The target is a phosphoribosylpyrophosphate synthetase from Flavobacteriales, or possibly one domain of it. Its site combines a helix, several strands and their neighboring loops, offering both nonpolar and charged side chains.

Target sequence: MNLQDLRKFDTVVEAQAALRESGYAEEFDTKEGKVYALSSQKEYQPEELKIVADARFEGMSNPSDNMVLYVIEAKDGVKGTMLDNMGGSESAQDPELLKKIPMDKNEGSK

The starting minibinder has 76 residues: SMRLVRIEGDRDEVLKKAKTEDEIRREIARIVEERLGIRVPEAMLPKILIISTNPIVALLQVGGYVVKVIKPPPPR

The predicted pose of the binder on its target:
Amino acid sequence: MNLQDLRKFDTVVEAQAALRESGYAEEFDTKEGKVYALSSQKEYQPEELKIVADARFEGMSNPSDNMVLYVIEAKDGVKGTMLDNMGGSESAQDPELLKKIPMDKNEGSK
Amino acid sequence: SMRLVRIEGDRDEVLKKAKTEDEIRREIARIVEERLGIRVPEAMLPKILIISTNPIVALLQVGGYVVKVIKPPPPR
Repeated sequence: MNLQDLRKFDTVVEAQAALRESGYAEEFDTKEGKVYALSSQKEYQPEELKIVADARFEGMSNPSDNMVLYVIEAKDGVKGTMLDNMGGSESAQDPELLKKIPMDKNEGSK
Repeated sequence: SMRLVRIEGDRDEVLKKAKTEDEIRREIARIVEERLGIRVPEAMLPKILIISTNPIVALLQVGGYVVKVIKPPPPR
């Protein structure tokens, strides 16, 4: 799947479903200073991951409730996604931990 | 508005039984209704994205929310 296609989906859940079909089948969360793969329960340090794409999804007409979908690849070959809120009063993920994850834009880098 | 809501359950006893994907989807819908007061329409059940069945990790969009349901296994 072309990662630029993420922005064509009406909902973030539809985008995640398409990404899962392309091999991004894990879901990551941040908790207690670590990044967790929710399916395998494996713990990762931020340096073991890379963000290879991201996409913003707007809900209704309120931009402060927007979502960011991160596409993540781990050094051990695990691929998945992570969801975060943009500009909300409570972040769904640990922002200090997210800042430590390297960005590596694979699509369109050629 | 679109809001990410994480629901973590401790219903590991329910997970001990073999479950079909349809049974898991209905369990997710029940949890969402119980915790958020939002009825999940029957038509939404096939649209629930199931990441994992053990532990249960699922995502759905309903009632202006993106809902992540997590039922982790007990610690080993």

However plausible they look, all the structures and binding effects here are computed, and none is measured. Each trial makes several swaps in the binder and is compared with the reference, the best design so far.

## Trial 1

What does L4Q/I50Q/S52P/L59K do to the starting design? It ranks far worse, with no reliable pose. In the reference, Leu4 rests against the target's Met67, Leu83 and Ala92, and Leu59 against its Val13. Polar replacements probably suit these greasy surfaces poorly, while proline could distort the binder's second strand.

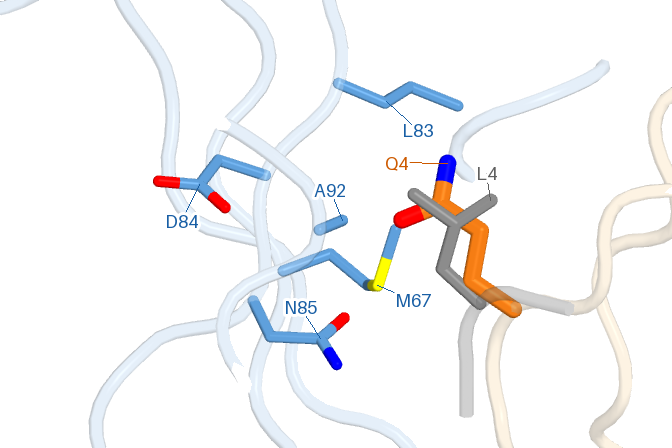
L4Q overlaid on the reference pose near the target's Met67, Leu83 and Ala92, with the old side chain gray, the new one orange and target residues blue. Here and below, any dashes link polar atoms that lie close in one sampled model; a bond that most other predictions lack is treated as absent in the text.

## Trial 2

How does L49Q/L60D/Q61N fare? Far worse than the reference, and its placement is uncertain. Leu49 normally covers Gln16 and Ala17 on the target's helix, and Gln61 meets the target's Thr11. Leu60 only grazes the target, so aspartate there may instead upset the binder's own fold.

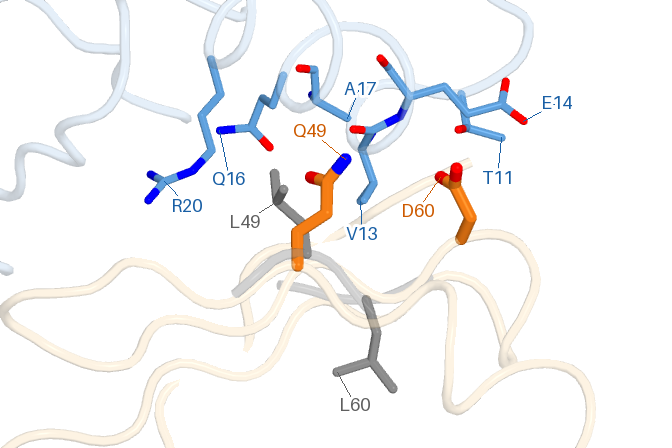
L49Q and L60D overlaid on the reference pose near the target's Val13, Gln16 and Ala17.

## Trial 3

Where does V57I/L59V/K68L land? It ranks better and becomes the reference. Ile57 keeps valine's contact with the target's Leu38, while position 59 shifts from the target's Val13 to its Leu83. Position 68 gives up salt bridges to the target's Glu27 and Asp29 and joins the packing around Leu38.

Elsewhere, Leu4 gains a backbone hydrogen bond to the target's Asn85, Arg6 a hydrogen bond to its Gln93, and Glu8 a salt bridge to its Lys31. Nonpolar packing may seat the binder's strands better, though no single swap can take the credit.

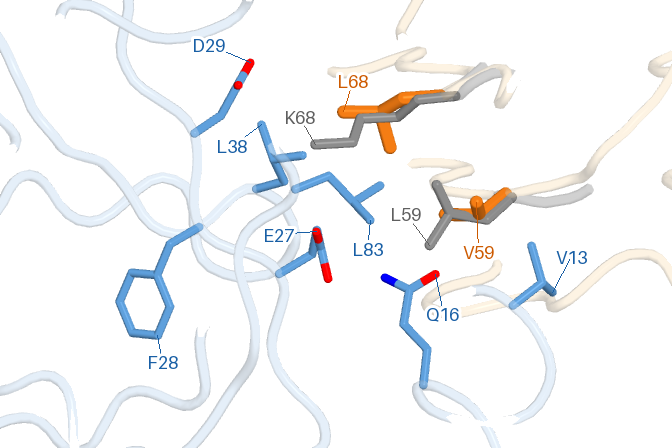
K68L and L59V with the target's Glu27, Asp29, Leu38 and Leu83.

## Trial 4

What follows from M2I/I50Q/P72S? The design ranks far worse and finds no dependable pose. Met2 had packed against the target's Phe57 and Met67, its backbone bonding to Asn85, and branched isoleucine may fit less readily. Ile50 and Pro72 hardly reach the target, so any harm from replacing them could be internal.

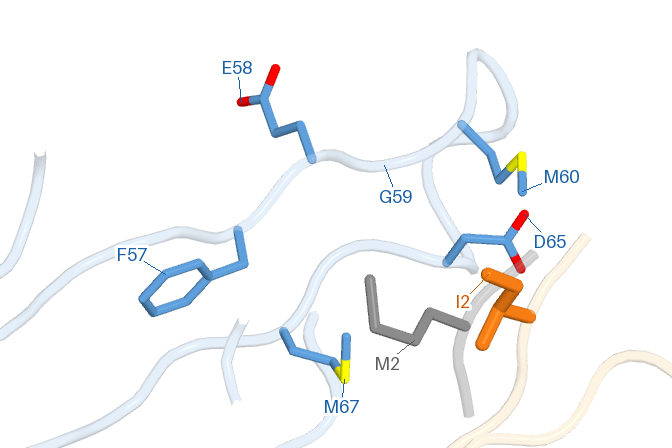
M2I beside the target's Phe57 and Met67.

## Trial 5

And K47R/V59D/I70K? This variant also ranks far worse, without a credible pose. The change at 47, on a binder helix, is chemically mild. The others put charges where Val59 meets the target's Leu83 and Ile70 its Leu38, and burying those charges would probably be costly.

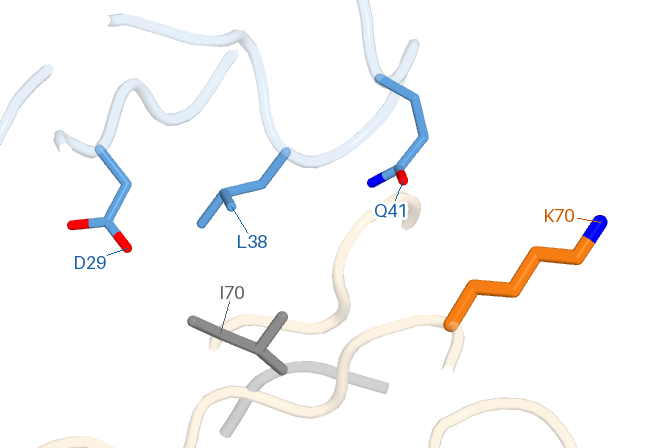
I70K overlaid on the reference pose near the target's Asp29, Leu38 and Gln41.

## Trial 6

How does I7L/L49S/V59Y/L68K compare? It ranks far worse. Position 7 has no lasting target contact either way. Ser49 trades helix packing for a hydrogen bond to the target's Arg20, Tyr59 bonds to its Glu27, and Lys68 leaves its Leu38 to pair with Asp29.

Meanwhile, the binder's N-terminal end loses contacts with the target's Asp65, Phe57 and Asn85. The new polar links apparently cannot repay those losses.

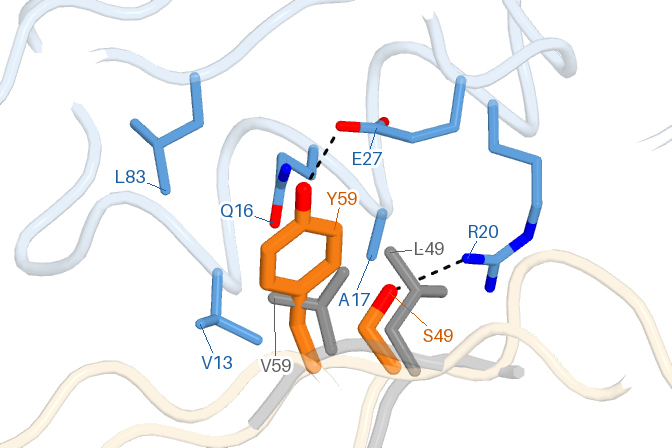
V59Y and L49S with the target's Gln16, Arg20, Glu27 and Leu83.

## Trial 7

What comes of I51Y/I57Q/L68Y? A far worse ranking, with the pose unresolved. Ile51 had packed on the target's Glu27 and made a backbone hydrogen bond to its Arg20, while Ile57 and Leu68 shared its Leu38. Two tyrosines may crowd this area as glutamine makes it more polar.

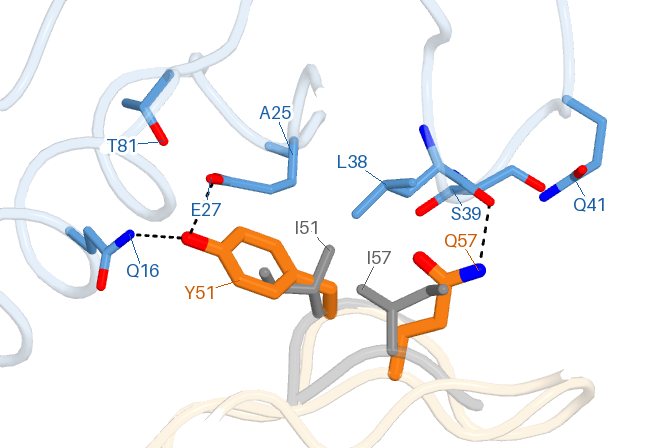
I51Y and I57Q near the target's Glu27, Leu38 and Ser39.

## Trial 8

What is the effect of R3D/I50E/S52N? The variant ranks far worse and cannot be placed with confidence. Of the original residues, only Ser52 makes firm contact, hydrogen bonding to the target's Ser39. Asparagine may fit poorly there, or the added negative charges may be unwelcome near an acidic target.

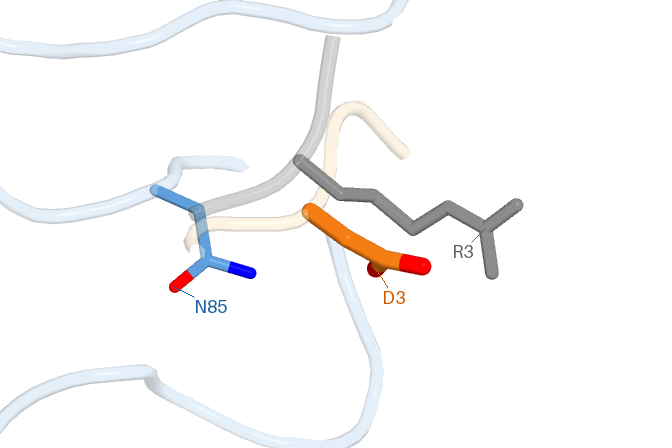
R3D beside the target's Asn85.

## Trial 9

How does L4K/E8D/L49Q/I51D turn out? It ranks far worse, again lacking a trustworthy pose. Leu4, Leu49 and Ile51, three nonpolar contacts with the target, all become polar or charged. Asp51 could also repel the target's Glu27, and the shorter Asp8 might not reach its Lys31.

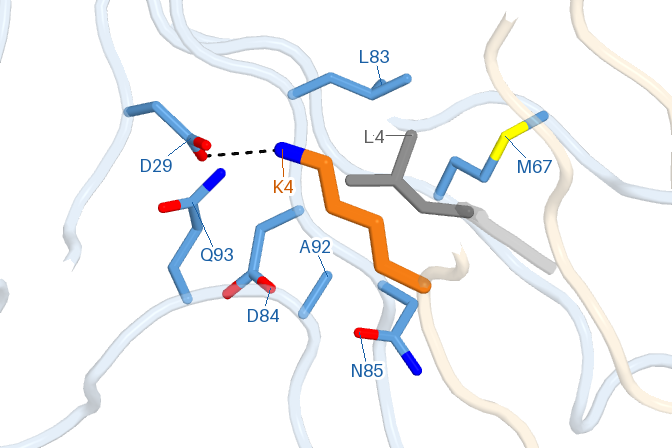
L4K near the target's Met67, Leu83 and Ala92.

## Trial 10

What about S1N/R6D/S52N/P72L? Its ranking is far worse, and no clear pose emerges. Arg6 had formed a salt bridge with the target's Asp29 and hydrogen bonds with its Gln93 and the backbone of Ala92. Reversing that charge is a likely culprit, although Ser1 and Ser52 also touched the target.

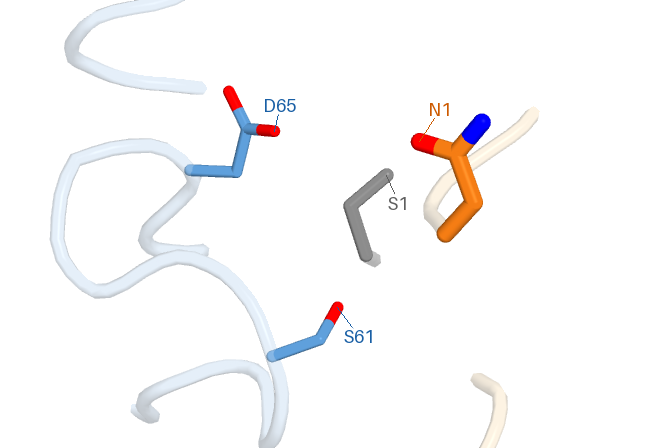
S1N overlaid on the reference pose near the target's Ser61 and Asp65.

## Trial 11

Where does E8S/L49M/V59I leave the design? It ranks worse. Met49 preserves the packing on the target's Gln16 and Ala17, but Ser8 drops the salt bridge to its Lys31, and Ile59 only brushes its Leu83. Ile51 gains packing on the target's Arg20, while Ser52 loses its hydrogen bond. Even one extra carbon at 59 may disturb the fit, though the lost salt bridge could matter as much.

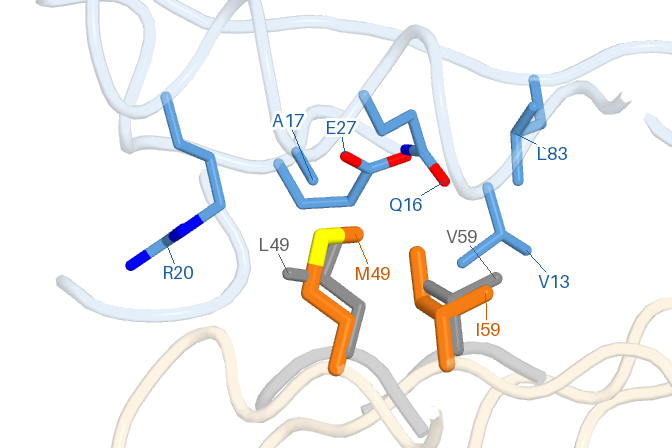
L49M and V59I with the target's Gln16, Ala17 and Leu83.

## Trial 12

What happens with R3L/I50Y/V59Y/I70M? The design ranks far worse, with no convincing placement. Tyrosine replaces the compact valine facing the target's Leu83, and flexible methionine replaces the isoleucine on its Leu38. All four newcomers are largely hydrophobic, which suggests that shape matters as well as greasiness.

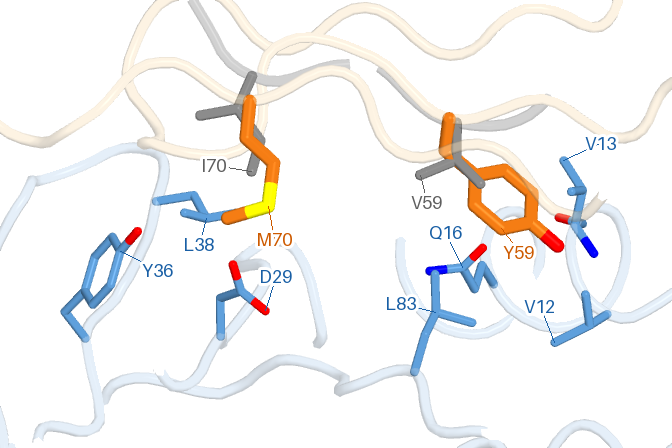
V59Y and I70M overlaid on the reference pose near the target's Val13, Leu38 and Leu83.

## Trial 13

How is the ranking affected by R3V/L4M/S52D/L60M? It is far worse, and the pose is in doubt. Methionine may not reproduce Leu4's fit against the target's Leu83 and Ala92, and Asp52 brings a charge up to its Ser39. The old contacts do not single out a cause.

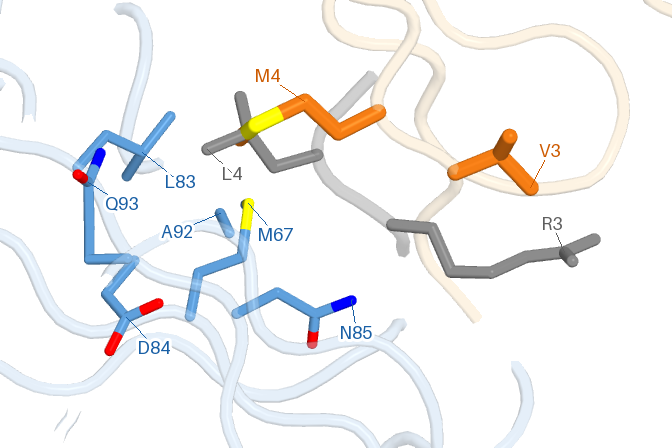
L4M and R3V near the target's Met67, Leu83 and Asn85.

## Trial 14

What does V59M/Q61E/L68K/P75K bring? The variant ranks worse. Glu61 still packs on the target's Thr11, and position 75 stays out of steady contact. Met59 moves from the target's Leu83 to Val13, and Lys68 restores the salt bridges to its Glu27 and Asp29.

However, Met2 and Leu4 lose their backbone hydrogen bonds to the target's Asn85. This resembles the starting arrangement and suggests that the residues at 59 and 68 influence how the first strand sits.

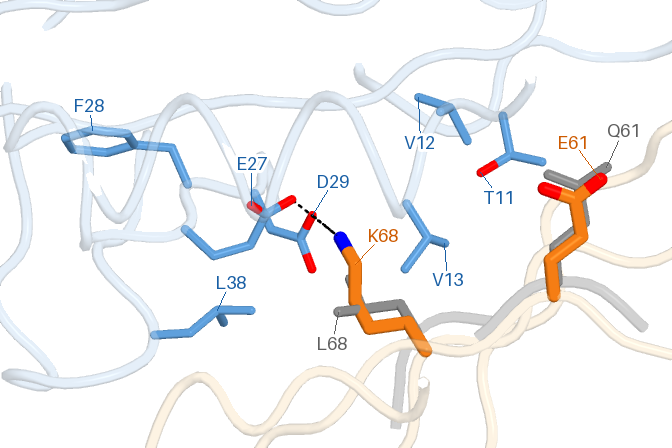
L68K and Q61E with the target's Thr11, Glu27, Asp29 and Leu38.

## Trial 15

How does R3K/E34R/A43E/P72L perform? It ranks far better and takes over as the reference. Leu72 packs against the target's Gln41, which proline only skimmed. Lys3 scarcely reaches the target's Asn85, helix positions 34 and 43 make no lasting target contact, and Ser52 loses its hydrogen bond.

These small contact changes do not fully explain the gain, and the binder's own stability may contribute. P72L also appeared in trial 10, so it does not guarantee improvement.

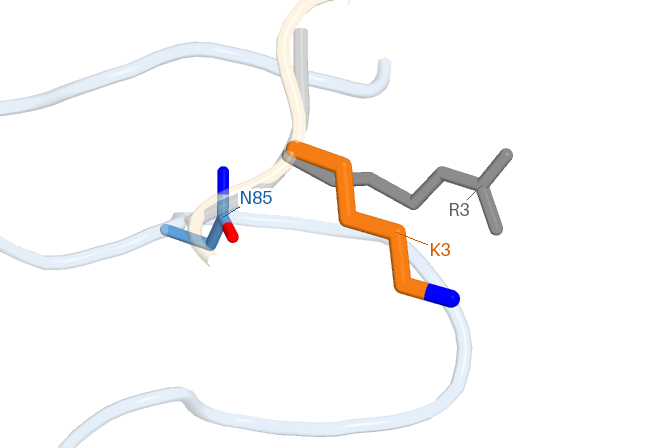
R3K beside the target's Asn85.

## Trial 16

What do we get from I57M/V59Q/Q61A/L68F? A design that ranks far worse and has no secure pose. Both Ile57 and Leu68 change shape beside the target's Leu38, glutamine replaces the valine on its Gln16 and Leu83, and alanine may fall short of its Thr11. Together they probably spoil the central fit.

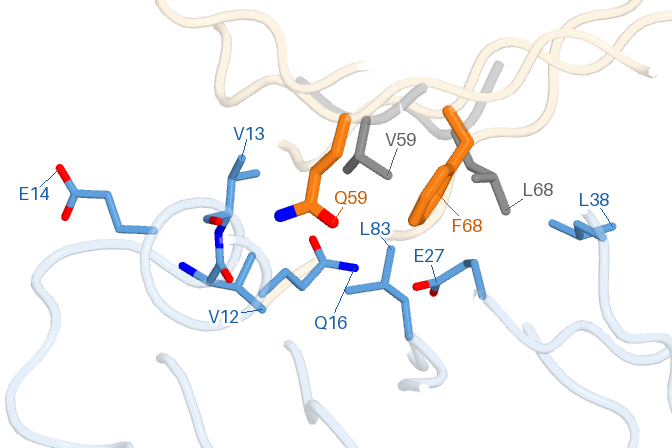
V59Q and L68F overlaid on the reference pose near the target's Gln16, Leu38 and Leu83.

## Trial 17

And how does R6K/L49E/I50F compare? It ranks far worse. Lys6 keeps the links to the target's Asp29 and Ala92 but misses Gln93, and Phe50 remains marginal. Glu49 leaves the target's Gln16 and Ala17 for Val13 and a salt bridge with Arg20, while Lys3 pairs with its Glu90.

Ile51 loses its backbone hydrogen bond, Val59 slips from the target's Leu83 to Val13, and Gln61 leaves its Thr11. Once more, added charge pairs seem a poor exchange for the original fit.

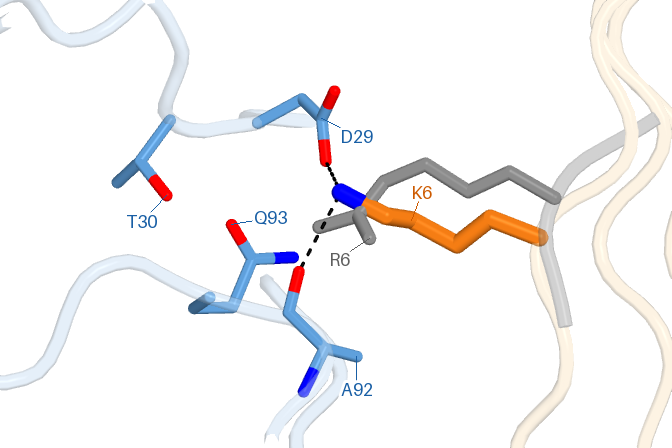
R6K with the target's Asp29, Ala92 and Gln93.

## The overall design

The best design comes from trial 15 and carries R3K/E34R/A43E/V57I/L59V/K68L/P72L. It ranks far better than the start, and its interface is predicted with confidence.

Final sequence: SMKLVRIEGDRDEVLKKAKTEDEIRREIARIVERRLGIRVPEEMLPKILIISTNPIIAVLQVGGYVVLVIKLPPPR

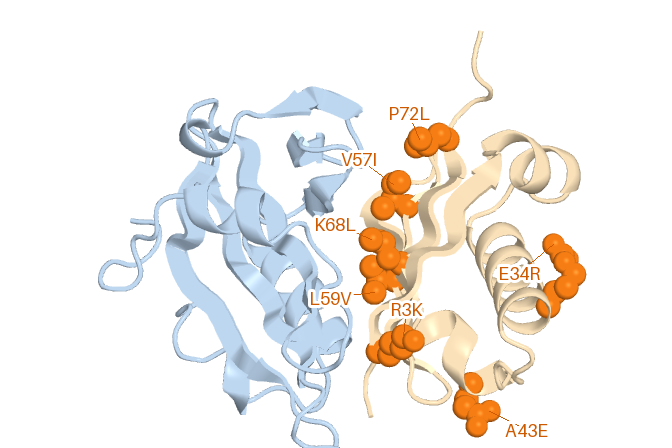
The whole final complex, with the target pale blue, the binder pale orange and side chains that differ from the start as orange spheres.

## What this target wants

The predictions favor a binder sheet with well-fitted aliphatic side chains: Ile57, Leu68 and Ile70 around the target's Leu38, a compact Val59 at its Leu83, and Leu49 and Ile51 by its Gln16, Ala17 and Glu27. Met2, Leu4 and Val66 cover the target's Met67, and Leu72 reaches its Gln41.

The favored polar links run from Arg6 to the target's Asp29, Ala92 and Gln93, from Glu8 to its Lys31, and from the binder's backbone to its Asn85 and Arg20. A small Ser52 sits at the target's Ser39, and Gln61 at its Thr11.

The predictions argue against charged, polar or bulky aromatic replacements at the aliphatic positions, against reversing the charge at 6, and against buying salt bridges at the expense of packing. Since every trial combines swaps, these preferences are firmer as a pattern than for any one position.